Biochemist: The target is the PTS system glucose-specific EIIA component from Salmonella typhi.

Target sequence: GLFDKLKSLVSDDKKDTGTIEIVAPLSGEIVNIEDVPDVVFAEKIVGDGIAIKPTGNKMVAPVDGTIGKIFETNHAFSIESDSGIELFVHFGIDTVELKGEGFKRIAEEGQRVKVGDPVIEFDLPLLEEKAKSTLTPVVISNMDEIKELIKLSGSVTVGETPVIRIKK

Starting minibinder sequence: MELTEEQKEVARGAFAYIFKVLQEEKNPKKVARLDLLVEALMKNPLKFSIVEEAREEIERIKQ

Predicted starting complex, target first:
Amino acid sequence: GLFDKLKSLVSDDKKDTGTIEIVAPLSGEIVNIEDVPDVVFAEKIVGDGIAIKPTGNKMVAPVDGTIGKIFETNHAFSIESDSGIELFVHFGIDTVELKGEGFKRIAEEGQRVKVGDPVIEFDLPLLEEKAKSTLTPVVISNMDEIKELIKLSGSVTVGETPVIRIKK
Amino acid sequence: MELTEEQKEVARGAFAYIFKVLQEEKNPKKVARLDLLVEALMKNPLKFSIVEEAREEIERIKQ
């Protein structure tokens, strides 16, 4: 009847068809960004998101898109998704000070990638020994273009498990 | 370190502008200078007193 049709239009047709999913760029455990021991990340100055306490040995593309910047010391990278989301992934805290030790660049700046494509490999045992922290922020750096950010939790597998859902 | 809300807003504006410019800048020397500015701002989020100072420095790099 008409009421069933109206209910369908209100509930089903209003489901978000523009939801963007960010996949874990590295394996580990999701940690609140506020718990990262660095004010720039913890106070969301770069952007909002989550952090991951790492367990693997690689960082991969968290979205289909284009690699923007890979820092000279290979500890961090940016990526723009095909949907216009700008992400910044920064392995550890103060890890620029390791001058590239423990990191190996795999991808190139400007490279087109799909979720799961390798970007940077890292030596976790070495970094756990030498870095101030291995907690790895995964933040959206263009928050002014985001209407809703949904943070997920739990254990995640690189290239597979979603960590954030976004509505533009 | 404790930042006031005003100080956070200035730093946030600076980061947002740098990342926006980095997405479009293709000259490798300018990209390298912008990367150094990101690192400097991460080490000292109070580097700029107002957002306009950050914009002016970034625009100077782009020239």

Structural biologist: None of these binders has been made or assayed; their structures and binding are predictions.

Biochemist: Does alanine in place of Val38 give this binder better affinity than the starting template has?

Structural biologist: No, predicted affinity is about equal. Val38, on the binder's second helix, rests against target Phe71. The variant cannot be placed reliably, so its contacts are unknown. The template stays.

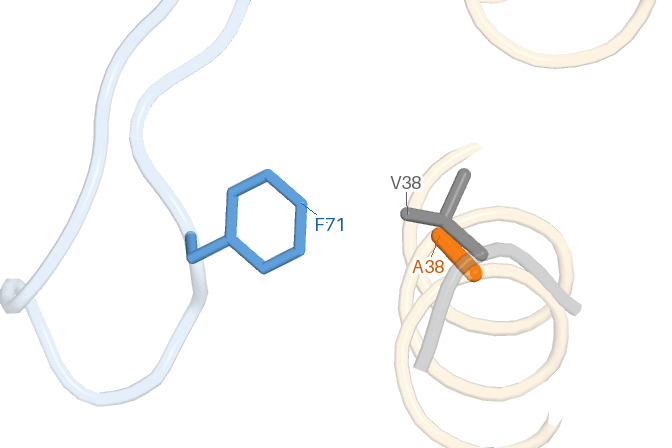
Alanine in place of Val38 near target Phe71, with the old side chain gray, the new one orange and target residues blue. Here and below, any dashes link polar atoms that lie close in one sampled model; only those that persist from model to model count as bonds in the text.

Biochemist: Is the variant with arginine in place of Pro28 and isoleucine in place of Met42 a stronger binder?

Structural biologist: Yes, it is predicted to be much stronger, and becomes the template. Both sit on the second helix. Pro28 has no stable contact, whereas arginine forms a salt bridge with target Glu109 and a hydrogen bond to the Gly68 backbone. Met42 touches target Phe41, Phe88 and His90; isoleucine touches Val40 and Phe41. Either mutation could be responsible.

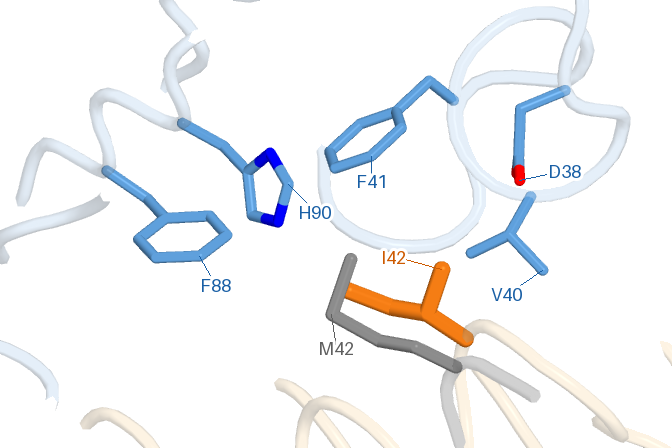
Isoleucine in place of Met42, with target Val40, Phe41, Phe88 and His90.

Biochemist: Is the binder worse with valine in place of Gln23 and asparagine in place of Ile42?

Structural biologist: Yes, computed binding is far worse, with no dependable pose. Valine cannot reproduce the hydrogen bonds from Gln23, on the first helix, to target Gly68, Ser78 and Ile79. Polar asparagine probably also suits target Val40 and Phe41 poorly.

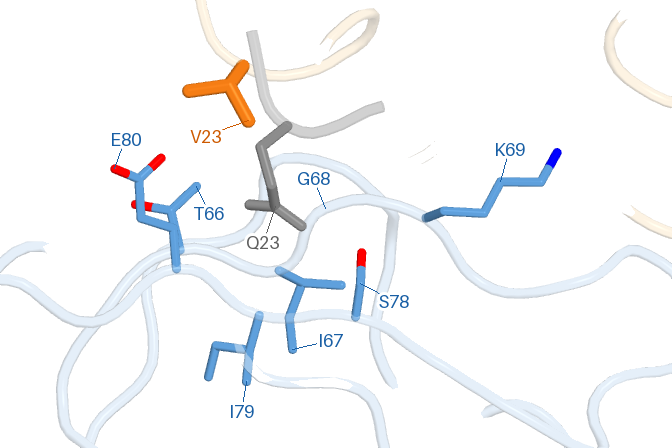
Valine in place of Gln23, with target Gly68, Ser78, Ile79 and Glu80.

Biochemist: Tell me whether tyrosine in place of Arg28 gains or loses affinity.

Structural biologist: It loses predicted affinity. Tyrosine lies against target Glu109 and Gly110, but arginine's salt bridge and backbone hydrogen bond disappear. Packing alone seems a poor substitute here.

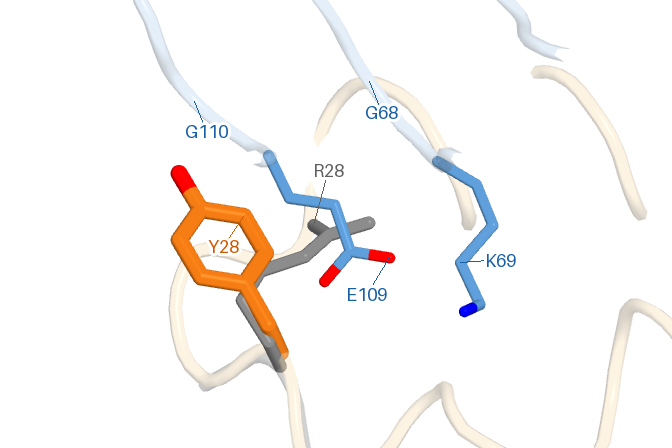
Tyrosine in place of Arg28, with target Gly68, Glu109 and Gly110.

Biochemist: Do alanine in place of Val21 and glutamine in place of Asp35 give better affinity?

Structural biologist: Yes, modelled affinity is better, and both are carried forward. Neither residue at binder position 21 holds a target contact. On the second helix, glutamine keeps aspartate's contact with target Phe71 and its hydrogen bond to the Glu72 backbone, but leaves Lys69. Removing a negative charge near Glu72 may help, though the mutations are not separated.

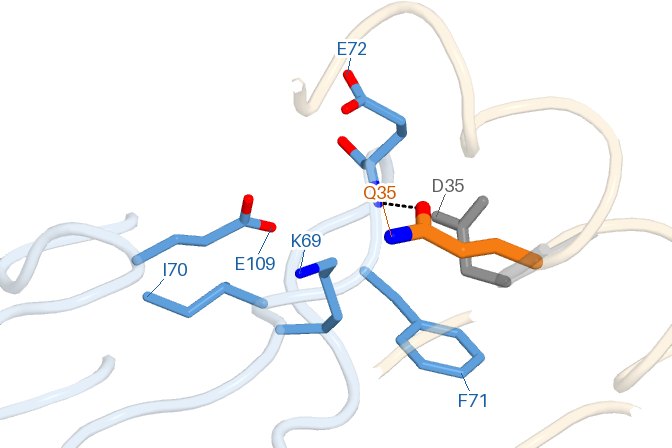
Glutamine in place of Asp35, with target Lys69, Phe71 and Glu72.

Biochemist: Is the variant with serine in place of Val31 and glutamate in place of Gln35 stronger?

Structural biologist: No, it is predicted to be much weaker. Serine gives up the second-helix valine's contact with target Lys69. Glutamate forms a salt bridge with that lysine but also brings its charge close to target Glu72. Lost packing and repulsion could both contribute.

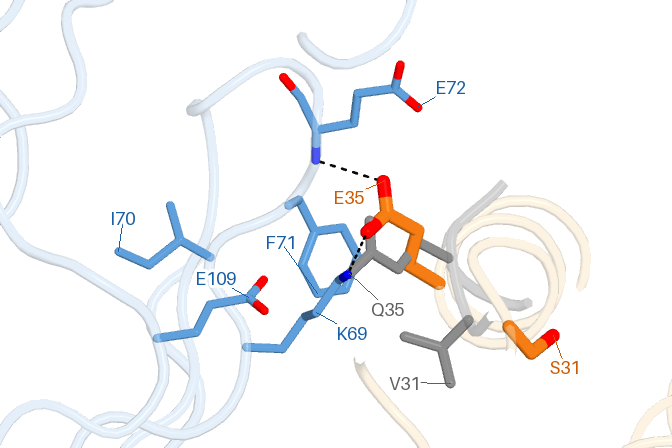
Glutamate in place of Gln35 and serine in place of Val31, with target Lys69, Phe71 and Glu72.

Biochemist: Is the binder worse with tryptophan in place of Val31?

Structural biologist: Yes, it is expected to bind worse. Tryptophan keeps target Lys69 and reaches Glu109, but binder Phe15 loses target Val40 and Ile45, and binder Phe19 loses target Val46. The bulky ring may disturb how the first helix sits.

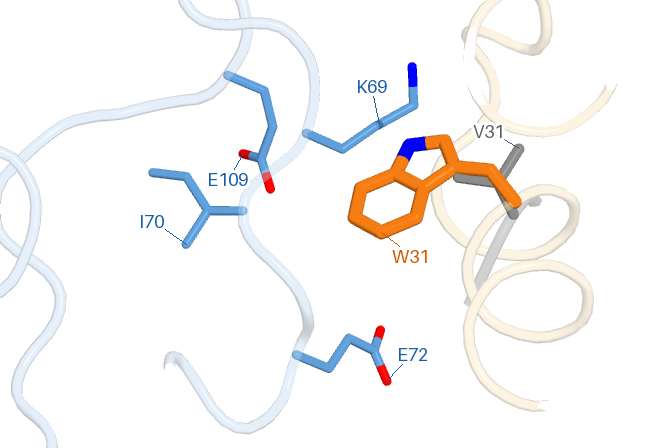
Tryptophan in place of Val31, with target Lys69 and Glu109.

Biochemist: Does methionine in place of Glu39 gain or lose affinity?

Structural biologist: It loses a great deal in the prediction. Both side chains reach from the second helix to target Phe71, His75 and Val96, but only glutamate hydrogen-bonds to His75 and His90. Those histidines appear to need a good hydrogen-bond acceptor.

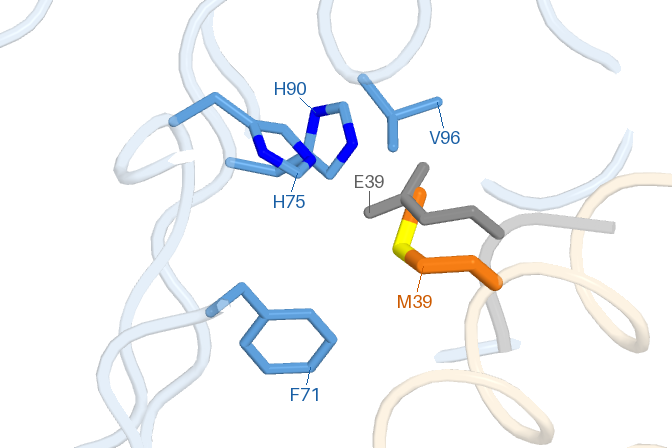
Methionine in place of Glu39, with target Phe71, His75, His90 and Val96.

Biochemist: Do glutamine in place of Glu25 and tryptophan in place of Gln35 improve affinity?

Structural biologist: No, computed affinity is far poorer. The binder's loop loses the backbone hydrogen bond from position 25 to target Lys69. Tryptophan spreads across target Lys69, Phe71, Ser78 and Phe88 without glutamine's bond to Glu72. The binder also shifts, perhaps to accommodate the ring.

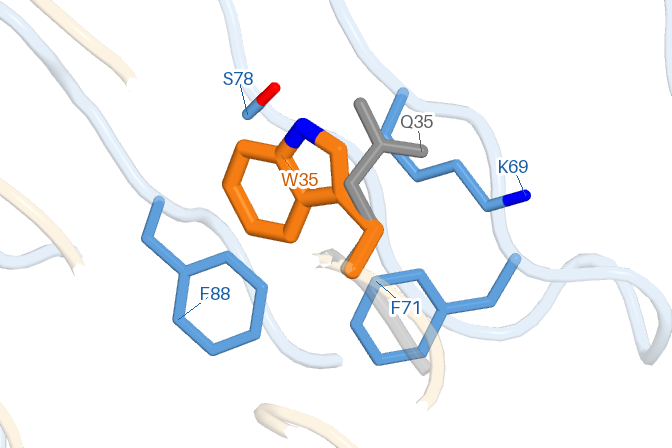
Tryptophan in place of Gln35, with the old binder overlaid on the new pose beside target Lys69, Phe71, Ser78 and Phe88.

Biochemist: Is the variant with leucine in place of Ala11 and lysine in place of Arg28 stronger?

Structural biologist: No, it is modelled as weaker. Leucine, on the first helix, touches target Ile45 as alanine does. In this template Arg28 pairs with target Glu72 and touches Glu109, while lysine finds no lasting partner. Positive charge alone may be insufficient, although leucine could share the blame.

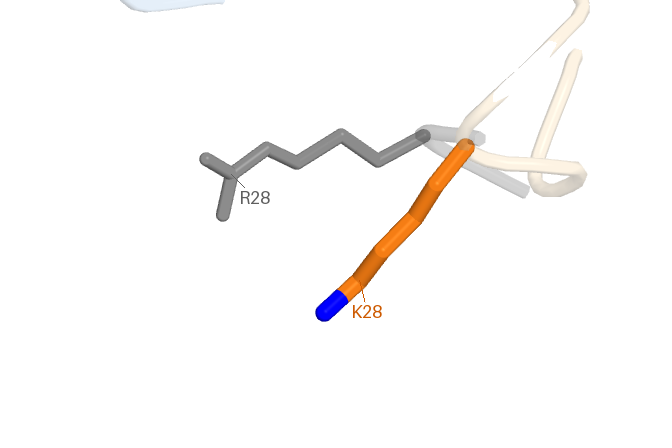
Lysine in place of Arg28, with the old binder overlaid on the new pose and no target residue near enough to draw.

Biochemist: Is the binder worse with tyrosine in place of Gln35 and isoleucine in place of Val38?

Structural biologist: Yes, predicted binding is far worse. Both positions still touch target Phe71, and tyrosine hydrogen-bonds to Glu72, though no longer to its backbone. Binder Met1, Leu3 and Ala11 lose contacts, so the added bulk may alter the overall fit.

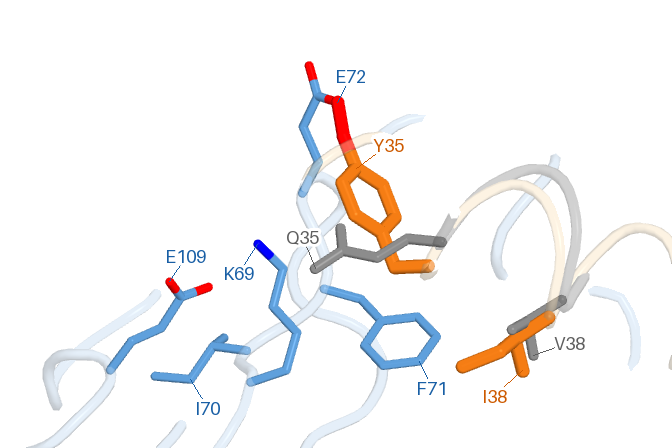
Tyrosine in place of Gln35 and isoleucine in place of Val38, with target Lys69, Phe71 and Glu72.

Biochemist: Tell me whether lysine in place of Gln23 gains or loses affinity.

Structural biologist: It gains predicted affinity and joins the template. By now Gln23 only grazes target Gly68, Ser78 and Glu80. Lysine forms salt bridges with target Glu80 and Glu86, a charge match that plausibly explains the gain.

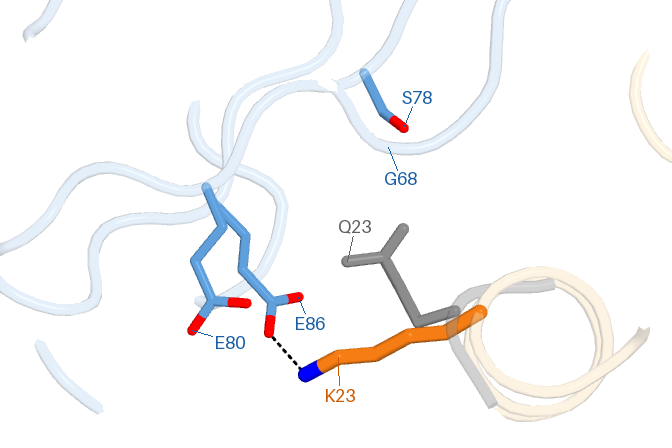
Lysine in place of Gln23, with target Ser78, Glu80 and Glu86.

Biochemist: Does serine in place of Val31, on its own, give better affinity?

Structural biologist: No, computed affinity is poorer. Small, polar serine only brushes target Lys69, where valine fits against it. The larger loss when glutamate replaces binder Gln35 as well suggests that glutamate adds its own cost, although the templates differ.

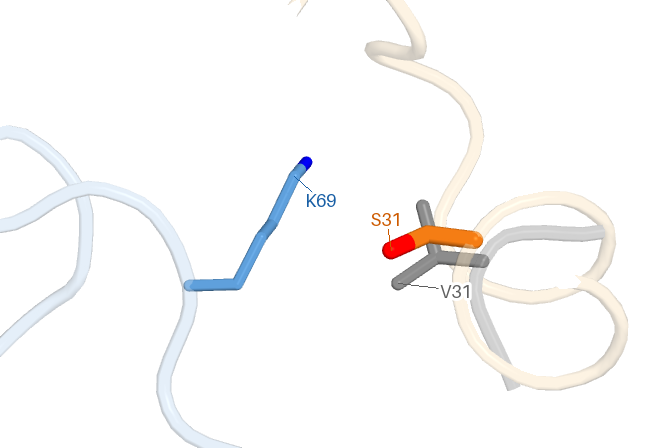
Serine in place of Val31, with target Lys69.

Biochemist: Is the variant with tyrosine in place of Phe15 and arginine in place of Lys43 stronger?

Structural biologist: No, it is expected to be much weaker. Tyrosine keeps target Val40, Ile45 and Val46, and arginine keeps the second helix's salt bridges to target Asp94 and Glu97, so these contacts do not explain it. A hydroxyl may be costly in that nonpolar patch.

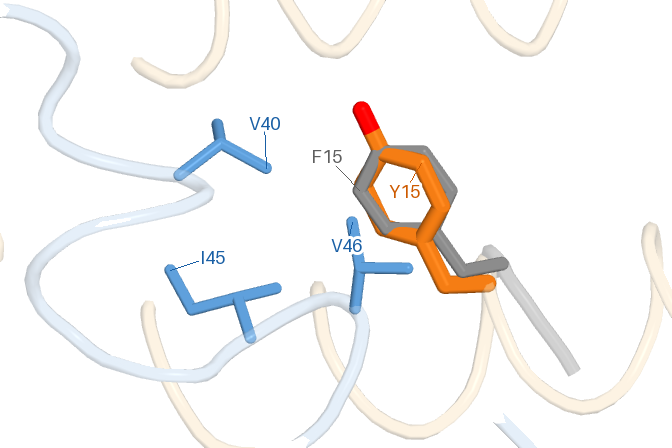
Tyrosine in place of Phe15, with target Val40, Ile45 and Val46.

Biochemist: Is the binder worse with glutamine in place of Lys23 and alanine in place of Val38?

Structural biologist: No, it is predicted to bind about the same, and the template stays. The salt bridges to target Glu80 and Glu86 go, as does valine's contact with Phe71. Binder Leu22 now reaches that ring and may compensate, but the result tempers the case for Lys23.

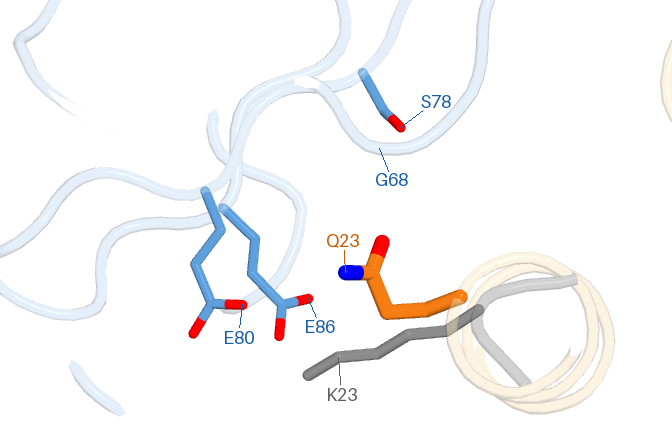
Glutamine in place of Lys23, with target Ser78, Glu80 and Glu86.

Biochemist: With isoleucine in place of Gln35 and methionine in place of Ile42, is affinity gained or lost?

Structural biologist: Modelled affinity is lost. Isoleucine keeps target Phe71 but cannot hydrogen-bond to the Glu72 backbone, and binder Arg28 loses its salt bridge to that residue. Methionine adds target Val40 and Phe88 to the Phe41 contact, yet the wider packing does not rescue the pair.

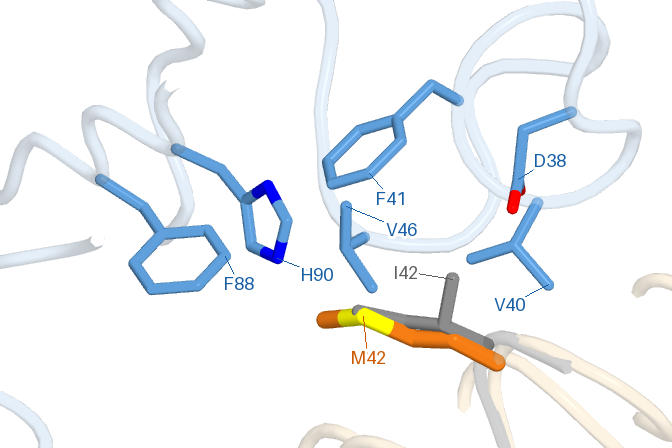
Methionine in place of Ile42, with target Val40, Phe41 and Phe88.

Biochemist: Do leucine in place of Met1 and aspartate in place of Glu25 give better affinity?

Structural biologist: No, predicted affinity is far poorer. The N-terminal leucine settles against target Val39, which methionine only skims, and aspartate keeps the loop's backbone bond to target Lys69. The contacts leave this loss unexplained.

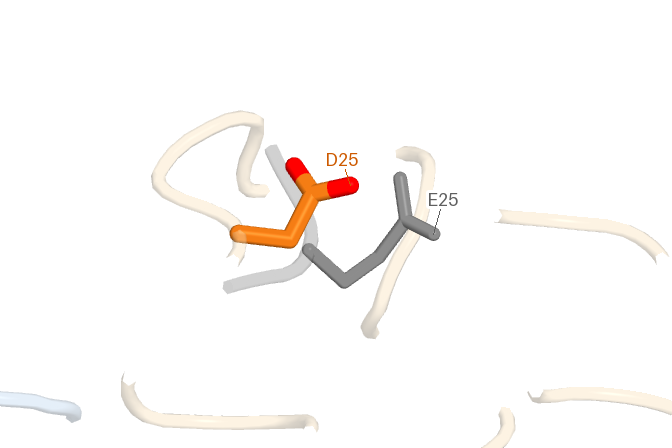
Aspartate in place of Glu25, with no target residue near enough to draw.

Biochemist: Is the variant with glycine in place of Leu41 stronger?

Structural biologist: No, it is computed to be much weaker, and its placement is uncertain. Binder Leu41 hardly reaches target Val40, so the cause may be internal: glycine removes a nonpolar side chain and could destabilize the second helix.

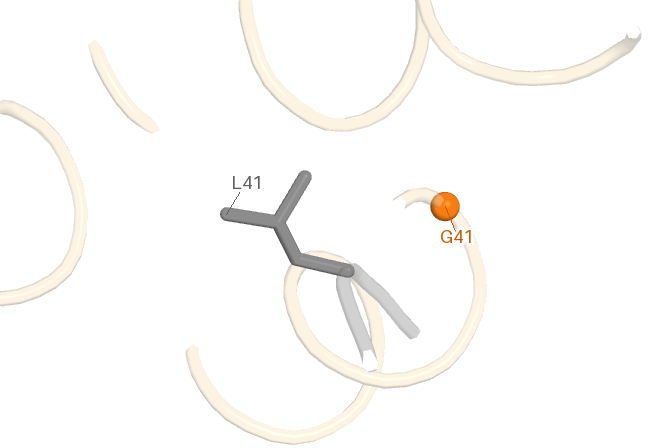
Glycine in place of Leu41, with the old binder overlaid on the new pose and no target residue near enough to draw.

Biochemist: Is the binder worse with isoleucine in place of Phe15 and leucine in place of Phe19?

Structural biologist: Yes, far worse in the prediction. Isoleucine keeps target Val46 but loses Val40 and Ile45. Binder Phe19 lies against target Val46 and Phe88, whereas leucine merely grazes Val46 and Ser141. The smaller side chains seem unable to cover this hydrophobic surface.

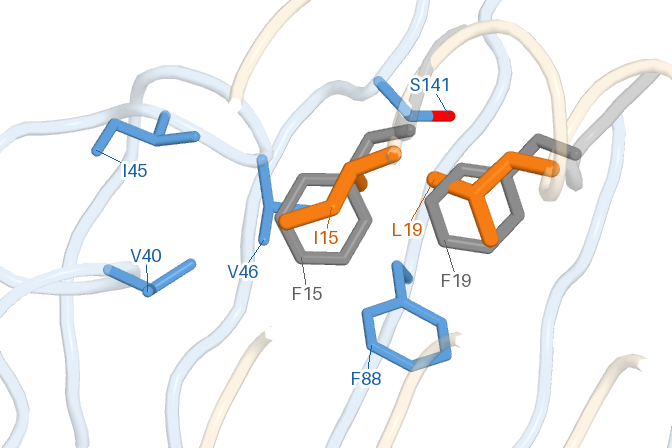
Isoleucine in place of Phe15 and leucine in place of Phe19, with target Val40, Ile45, Val46 and Phe88.

Biochemist: Which design ranks best overall?

Structural biologist: The template carrying Ala21, Lys23, Arg28, Gln35 and Ile42, which is predicted to bind far better than the start, with a confidently modelled interface.

Its sequence: MELTEEQKEVARGAFAYIFKALKEEKNRKKVARLQLLVEALIKNPLKFSIVEEAREEIERIKQ

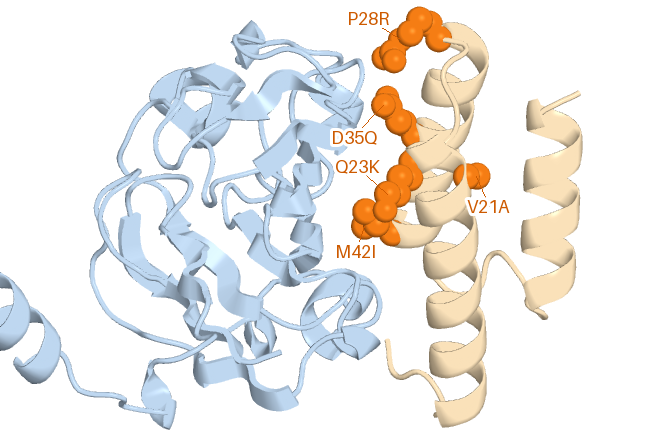
The final complex, with the target pale blue, the binder pale orange and side chains that differ from the start as orange spheres.

Biochemist: What does this target want from a binder?

Structural biologist: The predictions favor hydrophobic packing bordered by matched polar groups. The binder supplies phenylalanines at 15 and 19 for target Val40, Ile45, Val46 and Phe88, isoleucine at 42 for target Phe41, and a medium-sized nonpolar valine at 31 for target Lys69. Binder position 38 appears to tolerate alanine.

Among polar groups, the clearest case is binder Glu39, which hydrogen-bonds to target His75 and His90. The predictions also favor arginine at 28 for target Glu72 and Glu109, neutral glutamine at 35 for the target's Glu72 backbone and, less firmly, lysine at 23 for target Glu80 and Glu86.

In the binder, they disfavor serine or tryptophan at 31, tyrosine at 28, methionine at 39 and glycine at 41. Acidic, aromatic or purely nonpolar residues at 35, and replacements for the two phenylalanines, also look unfavorable, though that evidence comes only from paired mutations.